User: The target is a Rieske domain-containing protein from Bacteroidota: MRQTLRIITVWFTVSVFFWACDKDNYRVIPYVDVYLTVNLNIVNELMVPGNSVAFGGQGYGGIIIYCVEAGNLYYAYDGACTHEISTTCRVKNEGVLGTCPCCGSQIILMGEAYPSKGPATFPLQQYNTSVAGNMLRIYN

The starting binder is an antibody Fv: VH: QVQLVQSGAEVKKPGASVKVSCKAFGYTSTNYLMHWVRQAPGQGLEWVGWIYFPNGNTRYAQKFQGRVTMTRDTSISTAYMELSRLRSDDTAVYYCARGRGKNHFRMDSWGQGTMVTVSS VL: DIQMTQSPSSVSASVGDRVTIACQASQYIYILVNWYQQRPGKAPQLLIYAANRLHSGVPSRFSGSGSGTDFTLTINSLQPEDFATYYCQQYLNLPFTFGGGTKLEIK

Backbone model:
């Protein structure tokens, strides 16, 4: 007599272990510590919605700050191009637009800062922002 | 996973006020905007305003200025929207919604909605 | 205010069809458009952001395109769960505004 083998293949589909191995974190530039404080009473350009200002001396390729809501909501990015990765290929800001002078990529300086025109495909490195009183802080 | 749970349905008379709550579960950061969006029966979506959770700063759509107040309580991760001087055309489902990540404007988490009915 | 004009207001289609929904902004908004799906009796759900980026967990049969003022949402090989209302939303300027919606119905 031969014993019939039972197939129990349907039972272990219950729990494929789901690791969230993909977060929207694309670090394509080197990490640097960022702590920048901006006095909004002095940097009046950041009190105009739609304006952007670039700061040297912080970040890998400088820091670009975009004003969404004066005194309330800002976005901050590293100025380094995500295609031409260097401390010298810095995105040139003009309001909501950024342009890499090295490769010609165009970036929309809002939210995640995705490219609207390549060759860059990754967004700019983004930093945290917070406003307390007249002080804007950029950090990671 | 972040979940947004809203207070239950409300029936109000014209001239009254309503306060809707929205509690966030499973979220470890308070650095977000909470948006409020309404939808009249059979109609599209209409943005009411936002509150920036860390400091309580608000922005309202012009048509609600003077009638809406948004607040929050950070200790219980809850946002509130109060609409006063209600009229029949305020009958709608009111949603809270927020963005995850570093874009406050893509609303990727929504409450289940709160039906507010204004009738005499 | 930036007006978002959606067309068509409704469309009837069969499972397996390809559907295209259009959205037009009253001014230049670059790529700053989100798309939402709303099933009957449910809250909206994010499908697409930045005009063409799929939100996490959205099936690849959904795609977005456009920049400037003209945007499209395309659904390839329609599935039964895709019968819903679709909204575009601009996020360049306050107040944020939605399109009027496109109701996708089963034929």
């Amino acid at each position: 007599m031969r014993q019939t083998l039972r197939i129990i293949t349907v039972w272990f589909t219950v729990s494929v272990f789901f690791w969230a191995c993909d977060k929207d974190n694309y670090r394509v530039i080197p990490y640097v510590d960022v702590y920048l404080t901006v006095n909004l009473n002095i940097v009046n350009e950041l009190m105009v919605p739609g304006n952007s200002v670039a700061f040297g001396g912080q970040g890998y390729g400088g820091i670009i700050i975009y004003c969404v809501e004066a005194g309330n909501l800002y976005y901050a990015y590293d100025g380094a191009c995500t295609h031409e990765i260097s401390t010298t290929c810095r995105v040139k800001n003009e309001g909501v637009l950024g342009t890499c002078p090295c490769c010609g990529s165009q970036i929309i300086l809002m939210g995640e800062a995705y490219p609207s025109k390549g060759p860059a495909t990754f967004p700019l490195q983004q930093y945290n922002t917070s406003v307390a009183g007249n002080m804007l802080r950029i950090y990671n | 996973q972040v979940q947004l749970v809203q207070s239950g349905a409300e029936v109000k008379k014209p001239g009254a006020s309503v306060k809707v709550s929205c509690k966030a579960f499973g979220y470890t950061s308070t650095n977000y905007l909470m948006h409020w969006v309404r939808q009249a029966p059979g109609q599209g979506l209409e943005w009411v305003g936002w509150i920036y959770f860390p400091n309580g700063n608000t922005r309202y759509a012009q048509k609600f200025q003077g009638r809406v107040t948004m607040t929050r309580d950070t200790s219980i991760s809850t946002a509130y929207m109060e609409l006063s001087r209600l009229r029949s055309d305020d009958t709608a489902v009111y949603y809270c919604a927020r963005g995850r990540g570093k874009n406050h404007f893509r609303m990727d988490s929504w409450g289940q909605g709160t039906m507010v009915t204004v009738s005499s | 205010d930036i007006q978002m004009t959606q067309s068509p207001s409704s469309v009837s289609a069969s499972v397996g069809d390809r559907v295209t929904i259009a959205c037009q902004a009253s001014q230049y908004i670059y790529i700053l458009v989100n798309w939402y799906q709303q099933r009957p009796g449910k809250a909206p759900q994010l499908l697409i952001y930045a005009a063409n980026r799929l939100h996490s967990g959205v099936p690849s049969r959904f795609s977005g395109s456009g920049s400037g003022t003209d945007f499209t949402l395309t659904i390839n090989s329609l599935q039964p769960e895709d019968f819903a209302t679709y909204y575009c939303q601009q996020y360049l300027n306050l107040p944020f505004t939605f399109g009027g919606g496109t109701k996708l119905e089963i034929k």

Where do they meet?

Model: Binder residues carry H: or L: for the heavy or light chain, and target residues have no prefix. Numbering is sequential along each chain and follows no antibody scheme. All structures and binding effects here are computed from predicted interfaces, not measured.

CDR-H2 meets Glu69, Asn72 and Leu73 on the target's strands. CDR-H3 covers a largely hydrophobic patch of Val68, Leu73, Tyr75 and Met110 and reaches the acidic Asp24 and Glu112. The light chain lies against Val96, Ile108, Met110, Tyr114 and Ser116. Each variant is compared with the baseline, the best design so far.

User: What happens with alanine in place of L:Arg53?

Model: This CDR-L2 arginine rests against Tyr114. The variant ranks far worse and is dropped. Its predicted complex is too uncertain to show contacts, but a methyl group probably cannot cover the tyrosine ring as a long side chain can.

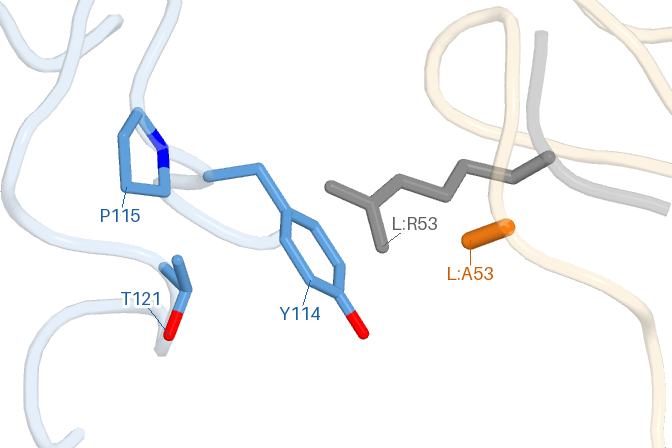
Alanine (orange) in place of L:Arg53 (gray), with the target's Tyr114, Pro115 and Thr121 in blue. In every panel, a dashed line is a polar contact in that particular model; some don't hold up in repeat predictions, and the text doesn't count them.

User: And leucine in place of L:Asn93?

Model: The asparagine, in CDR-L3, has no consistent contact with the target. Predicted affinity is essentially unchanged, and the baseline stays. Leucine finds no partner either, which may explain the indifference, although L:Tyr49 loses its hydrogen bond to Tyr114.

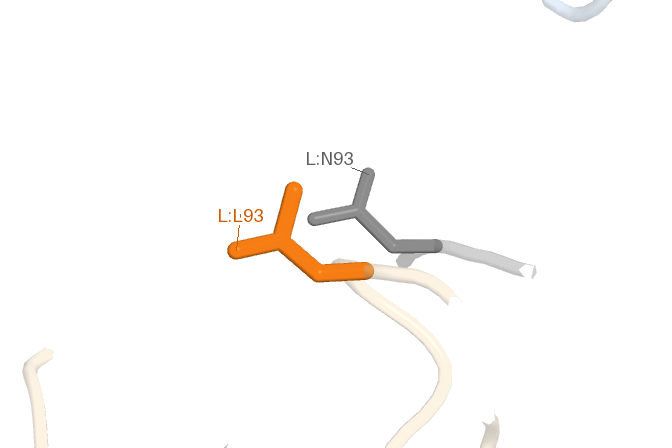
Leucine in place of L:Asn93, with no target residue near enough to draw.

User: What about asparagine in place of H:Arg59?

Model: In CDR-H2, this arginine lies against Glu69 and forms a salt bridge with it. The substitution is computed to be unfavorable and is not kept. Asparagine, shorter and neutral, makes no lasting contact. H:Trp50 gains a hydrogen bond to Glu69, while H:His104 loses one to Tyr75. The new bond apparently cannot make up for these losses.

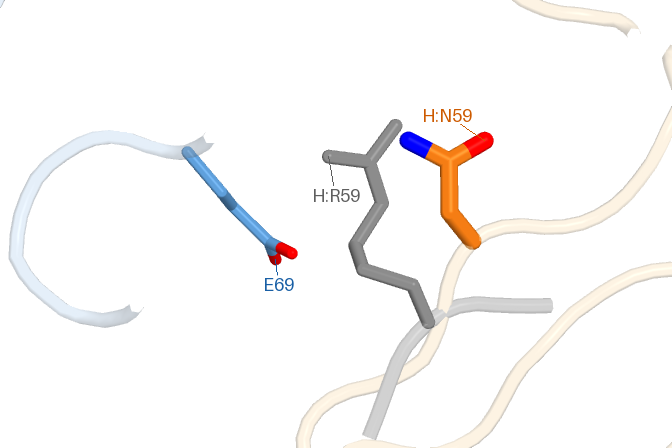
Asparagine in place of H:Arg59, shown with Glu69.

User: How does tyrosine in place of H:His104 fare?

Model: This CDR-H3 histidine sits against Leu73 and Tyr75, hydrogen bonding to the latter through both side chain and backbone. The variant ranks far worse, so histidine stays. Tyrosine touches both residues but makes neither bond. L:Ala50 gains contact with Tyr114, but H:Asn103 loses its Gly111 contact and its hydrogen bond to Glu112. The larger ring likely disturbs the loop's polar fit.

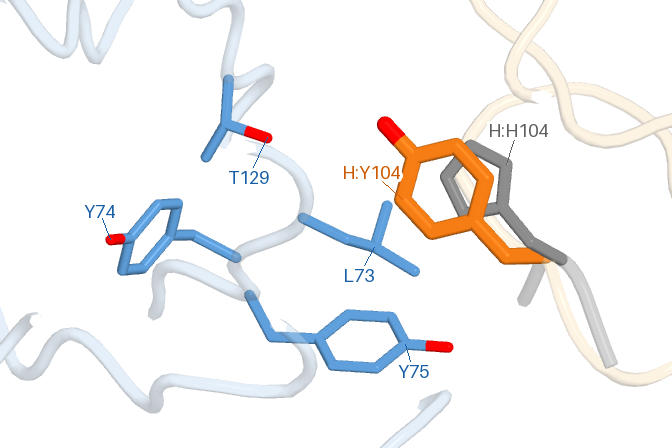
Tyrosine in place of H:His104, with Leu73, Tyr74, Tyr75 and Thr129.

User: What does lysine in place of L:Tyr49 do?

Model: This framework tyrosine leans on Tyr114 and hydrogen bonds to it. Predicted affinity is lower, and the baseline is unchanged. Lysine still touches Tyr114 and adds a salt bridge to Asp24, while the heavy chain picks up contacts with Tyr127, Asn128 and Thr129. However, the bond to Tyr114 disappears, as does one from H:His104 to Tyr75. Those bonds may be worth more than the additions.

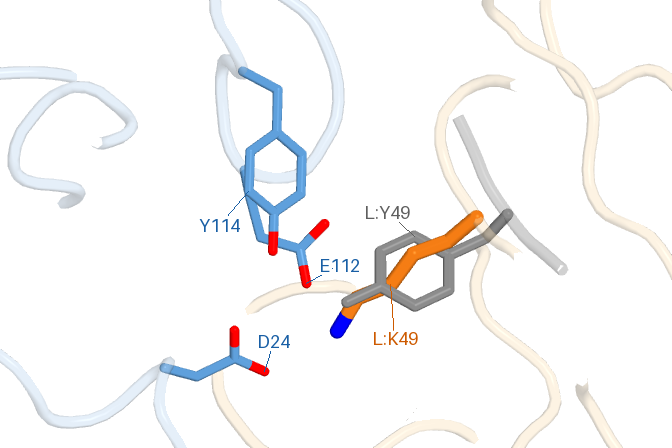
Lysine in place of L:Tyr49, with Asp24, Glu112 and Tyr114.

User: And glycine in place of H:Trp50?

Model: The CDR-H2 tryptophan packs against Leu73. Removing it is computed to be strongly unfavorable, so it remains. Glycine offers the target no stable contact. H:Asn103 loses Gly111 and H:His104 loses a bond to Tyr75, though heavy-chain contacts appear at Tyr127 and Thr129. The bulky indole plausibly supports CDR-H3 as well as touching the target.

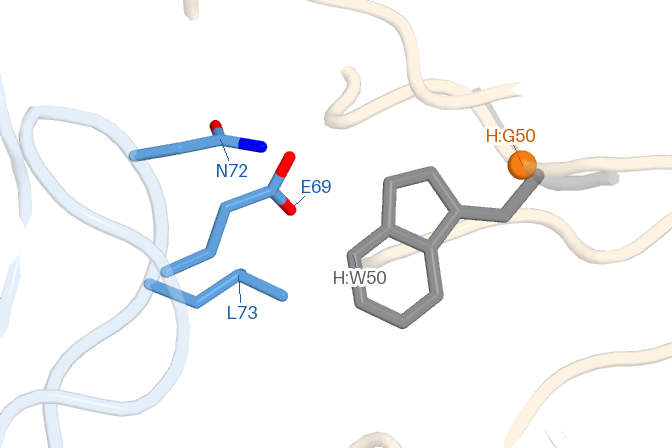
Glycine in place of H:Trp50, with Glu69, Asn72 and Leu73.

User: What about glutamine in place of H:Asn103?

Model: This CDR-H3 asparagine fits against Gly111 and Glu112 and hydrogen bonds to the glutamate. The variant ranks worse and is set aside. Glutamine retains only the packing against Glu112, and the backbone hydrogen bond between H:Lys102 and Gln126 is lost. The amide is the same, so the extra methylene probably puts it out of position.

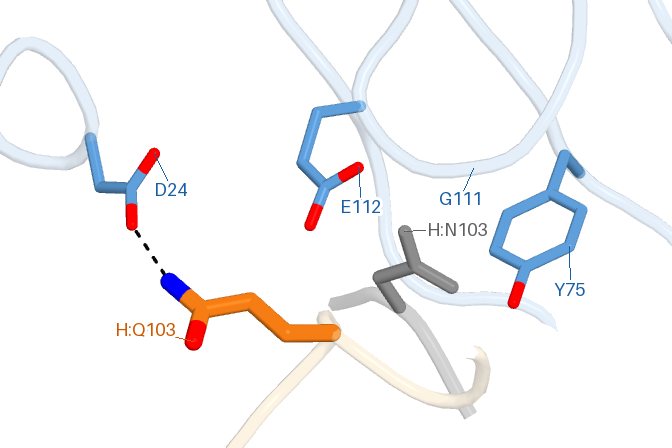
Glutamine in place of H:Asn103, with Asp24, Tyr75, Gly111 and Glu112.

User: How about lysine in place of H:Arg106?

Model: From CDR-H3, the arginine forms salt bridges with Asp24 and Glu112. Predicted affinity is higher, and this variant becomes the baseline. Lysine pairs with Glu112 alone, so the contacts do not explain the gain. Its smaller charged group may simply fit more easily.

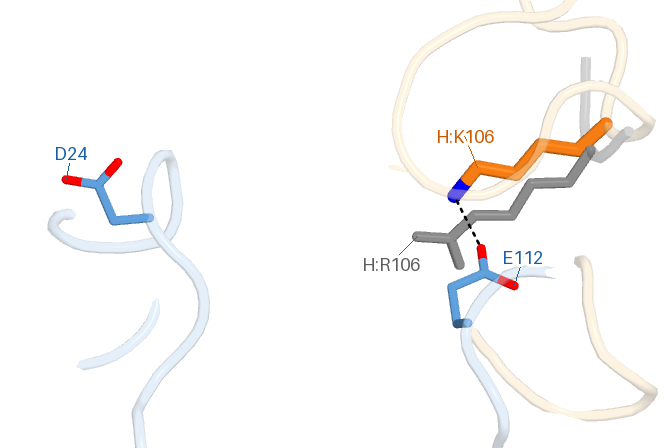
Lysine in place of H:Arg106, with Asp24 and Glu112.

User: What happens with glutamine in place of L:His55?

Model: This CDR-L2 histidine has no regular partner on the target. The variant ranks about level with the baseline and is not carried forward. Glutamine has no partner either. The binder shifts on the target and H:Tyr52 meets Leu73, with no evident net benefit.

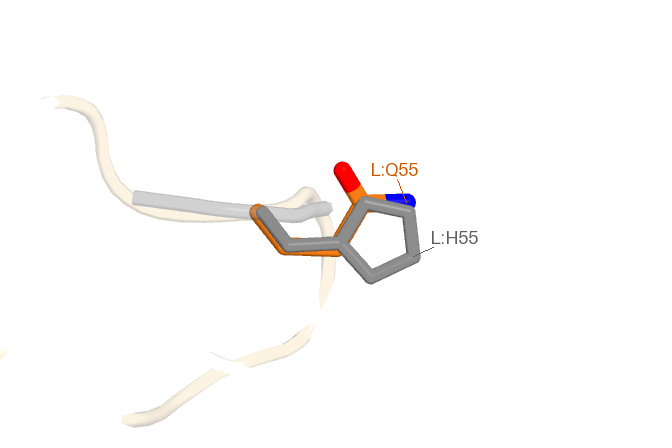
Glutamine in place of L:His55, with no target residue close enough to show.

User: And leucine in place of H:Phe105?

Model: This CDR-H3 ring nestles among Val68, Leu73, Tyr75 and Met110. Predicted affinity is far lower, so phenylalanine stays. No reliable placement emerges for the variant, leaving its contacts unknown. Leucine is also hydrophobic, which suggests that the patch needs the size or flat shape of a ring.

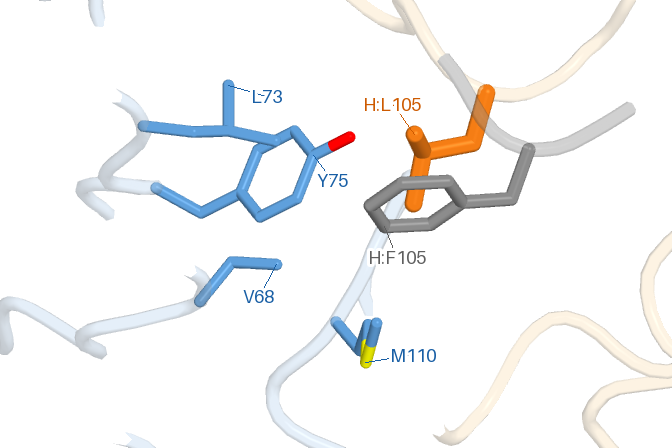
Leucine in place of H:Phe105, with Val68, Leu73, Tyr75 and Met110.

User: What does histidine in place of H:Asn57 do?

Model: The CDR-H2 asparagine touches Asn72 and hydrogen bonds to it. The substitution is computed to be favorable and joins H:Lys106 in the baseline. Histidine still lies against Asn72 but bonds to Glu69 instead. H:Trp50 gains contact with Glu69 and H:Tyr52 with Leu73, while H:Phe105 loses Tyr75. The imidazole may seat CDR-H2 more snugly around the glutamate.

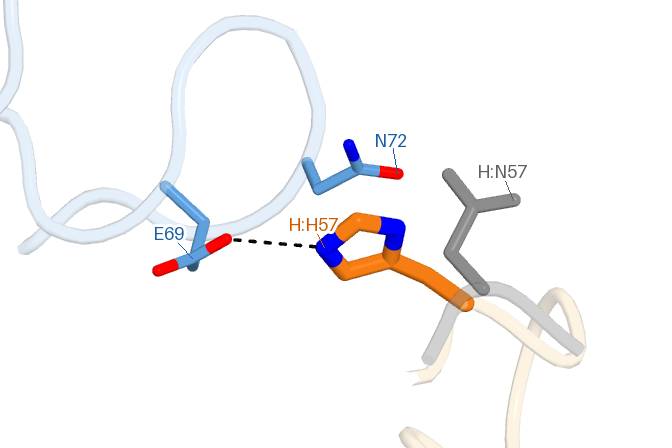
Histidine in place of H:Asn57, with Glu69 and Asn72.

User: How does histidine in place of H:Phe105 fare?

Model: In the current baseline, phenylalanine touches Val68, Leu73 and Met110. The variant ranks worse and is not adopted. Histidine keeps Val68 and Met110 but trades Leu73 for packing and a hydrogen bond with Tyr75, to which H:His104 loses a bond. Other heavy-chain residues gain contacts with Leu73, Tyr127 and Thr129. Taken with the leucine result, this suggests that the patch prefers a side chain both aromatic and nonpolar.

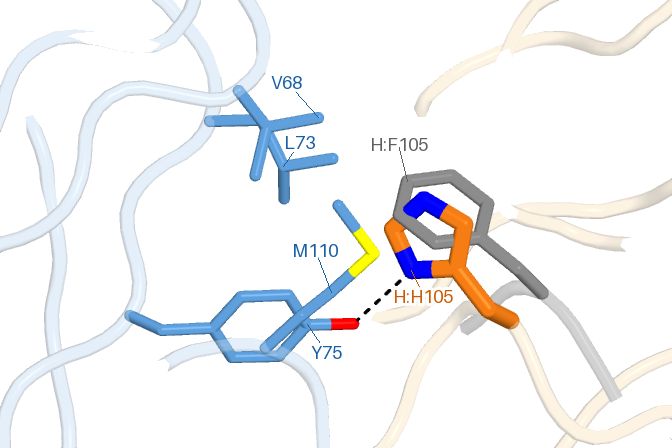
Histidine in place of H:Phe105, with Val68, Leu73, Tyr75 and Met110.

User: What about tyrosine in place of H:Asn103?

Model: The asparagine still touches Gly111 and Glu112 and bonds to the latter. This variant ranks far worse, leaving the baseline as it is. Like glutamine, tyrosine only packs against Glu112, and the backbone bond between H:Lys102 and Gln126 goes. H:Phe105 regains Tyr75, but Glu69 loses its H:Trp50 contact and its bond to H:His57. Both replacements are larger than asparagine, so space here is probably tight.

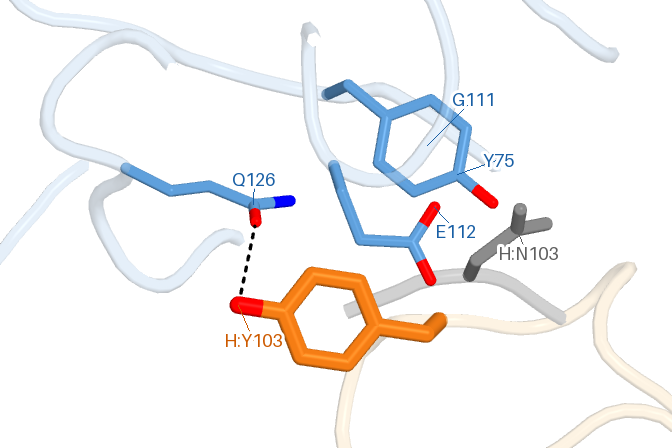
Tyrosine in place of H:Asn103, with Tyr75, Gly111, Glu112 and Gln126.

User: And histidine in place of L:Leu94?

Model: This CDR-L3 leucine only grazes Glu69. The variant ranks better and becomes the baseline. Histidine likewise just brushes Glu69, and L:Tyr91 recovers a Met110 contact seen in the starting design. A polar ring may suit the acidic neighbor better than leucine does, but the contacts leave the cause unclear.

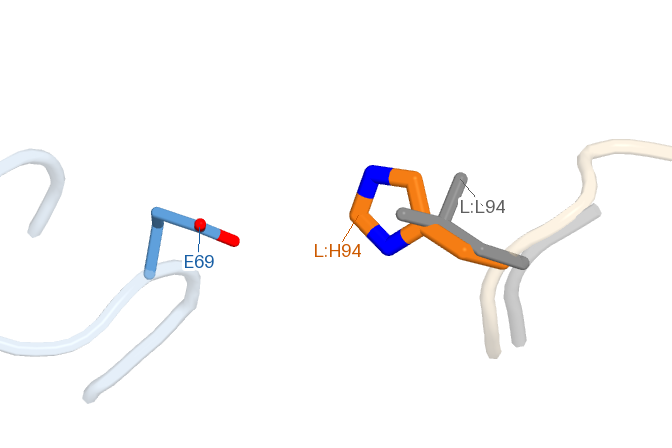
Histidine in place of L:Leu94, shown with Glu69.

User: Which design ranks best overall?

Model: The one combining H:His57, H:Lys106 and L:His94 ranks far better than the start, and its interface is predicted with confidence.

Its sequence is: VH: QVQLVQSGAEVKKPGASVKVSCKAFGYTSTNYLMHWVRQAPGQGLEWVGWIYFPNGHTRYAQKFQGRVTMTRDTSISTAYMELSRLRSDDTAVYYCARGRGKNHFKMDSWGQGTMVTVSS VL: DIQMTQSPSSVSASVGDRVTIACQASQYIYILVNWYQQRPGKAPQLLIYAANRLHSGVPSRFSGSGSGTDFTLTINSLQPEDFATYYCQQYLNHPFTFGGGTKLEIK

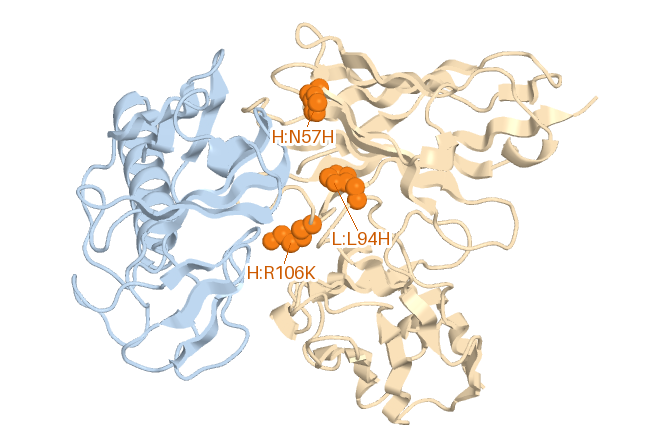
The whole final complex, with the target pale blue, the binder pale orange and the side chains that differ from the start as orange spheres.

User: What does this target want from a binder?

Model: The predictions favor a closely fitted CDR-H3. That means a nonpolar aromatic ring at H:Phe105 for the hydrophobic patch, H:His104 hydrogen bonding to Tyr75, and the short amide of H:Asn103 against Gly111 and Glu112. Beside them, H:Lys106 is preferred to arginine as a partner for Glu112.

Around Glu69, they favor the bulk of H:Trp50, the positive charge of H:Arg59 and the polar rings of H:His57 and L:His94. At Tyr114, they favor keeping the hydrogen-bonding ring of L:Tyr49 and the long side chain of L:Arg53. L:Tyr30, L:Ile31 and L:Leu32 cover the area around Ile108, though no variant tests them.

The predictions argue against enlarging H:Asn103 or H:His104, stripping down H:Trp50 or L:Arg53, or giving up either the ring or the nonpolar character of H:Phe105. The substitutions at L:Asn93 and L:His55, which lack target partners, make little difference. Extra contacts alone do not ensure higher predicted affinity, especially when existing hydrogen bonds are lost in exchange.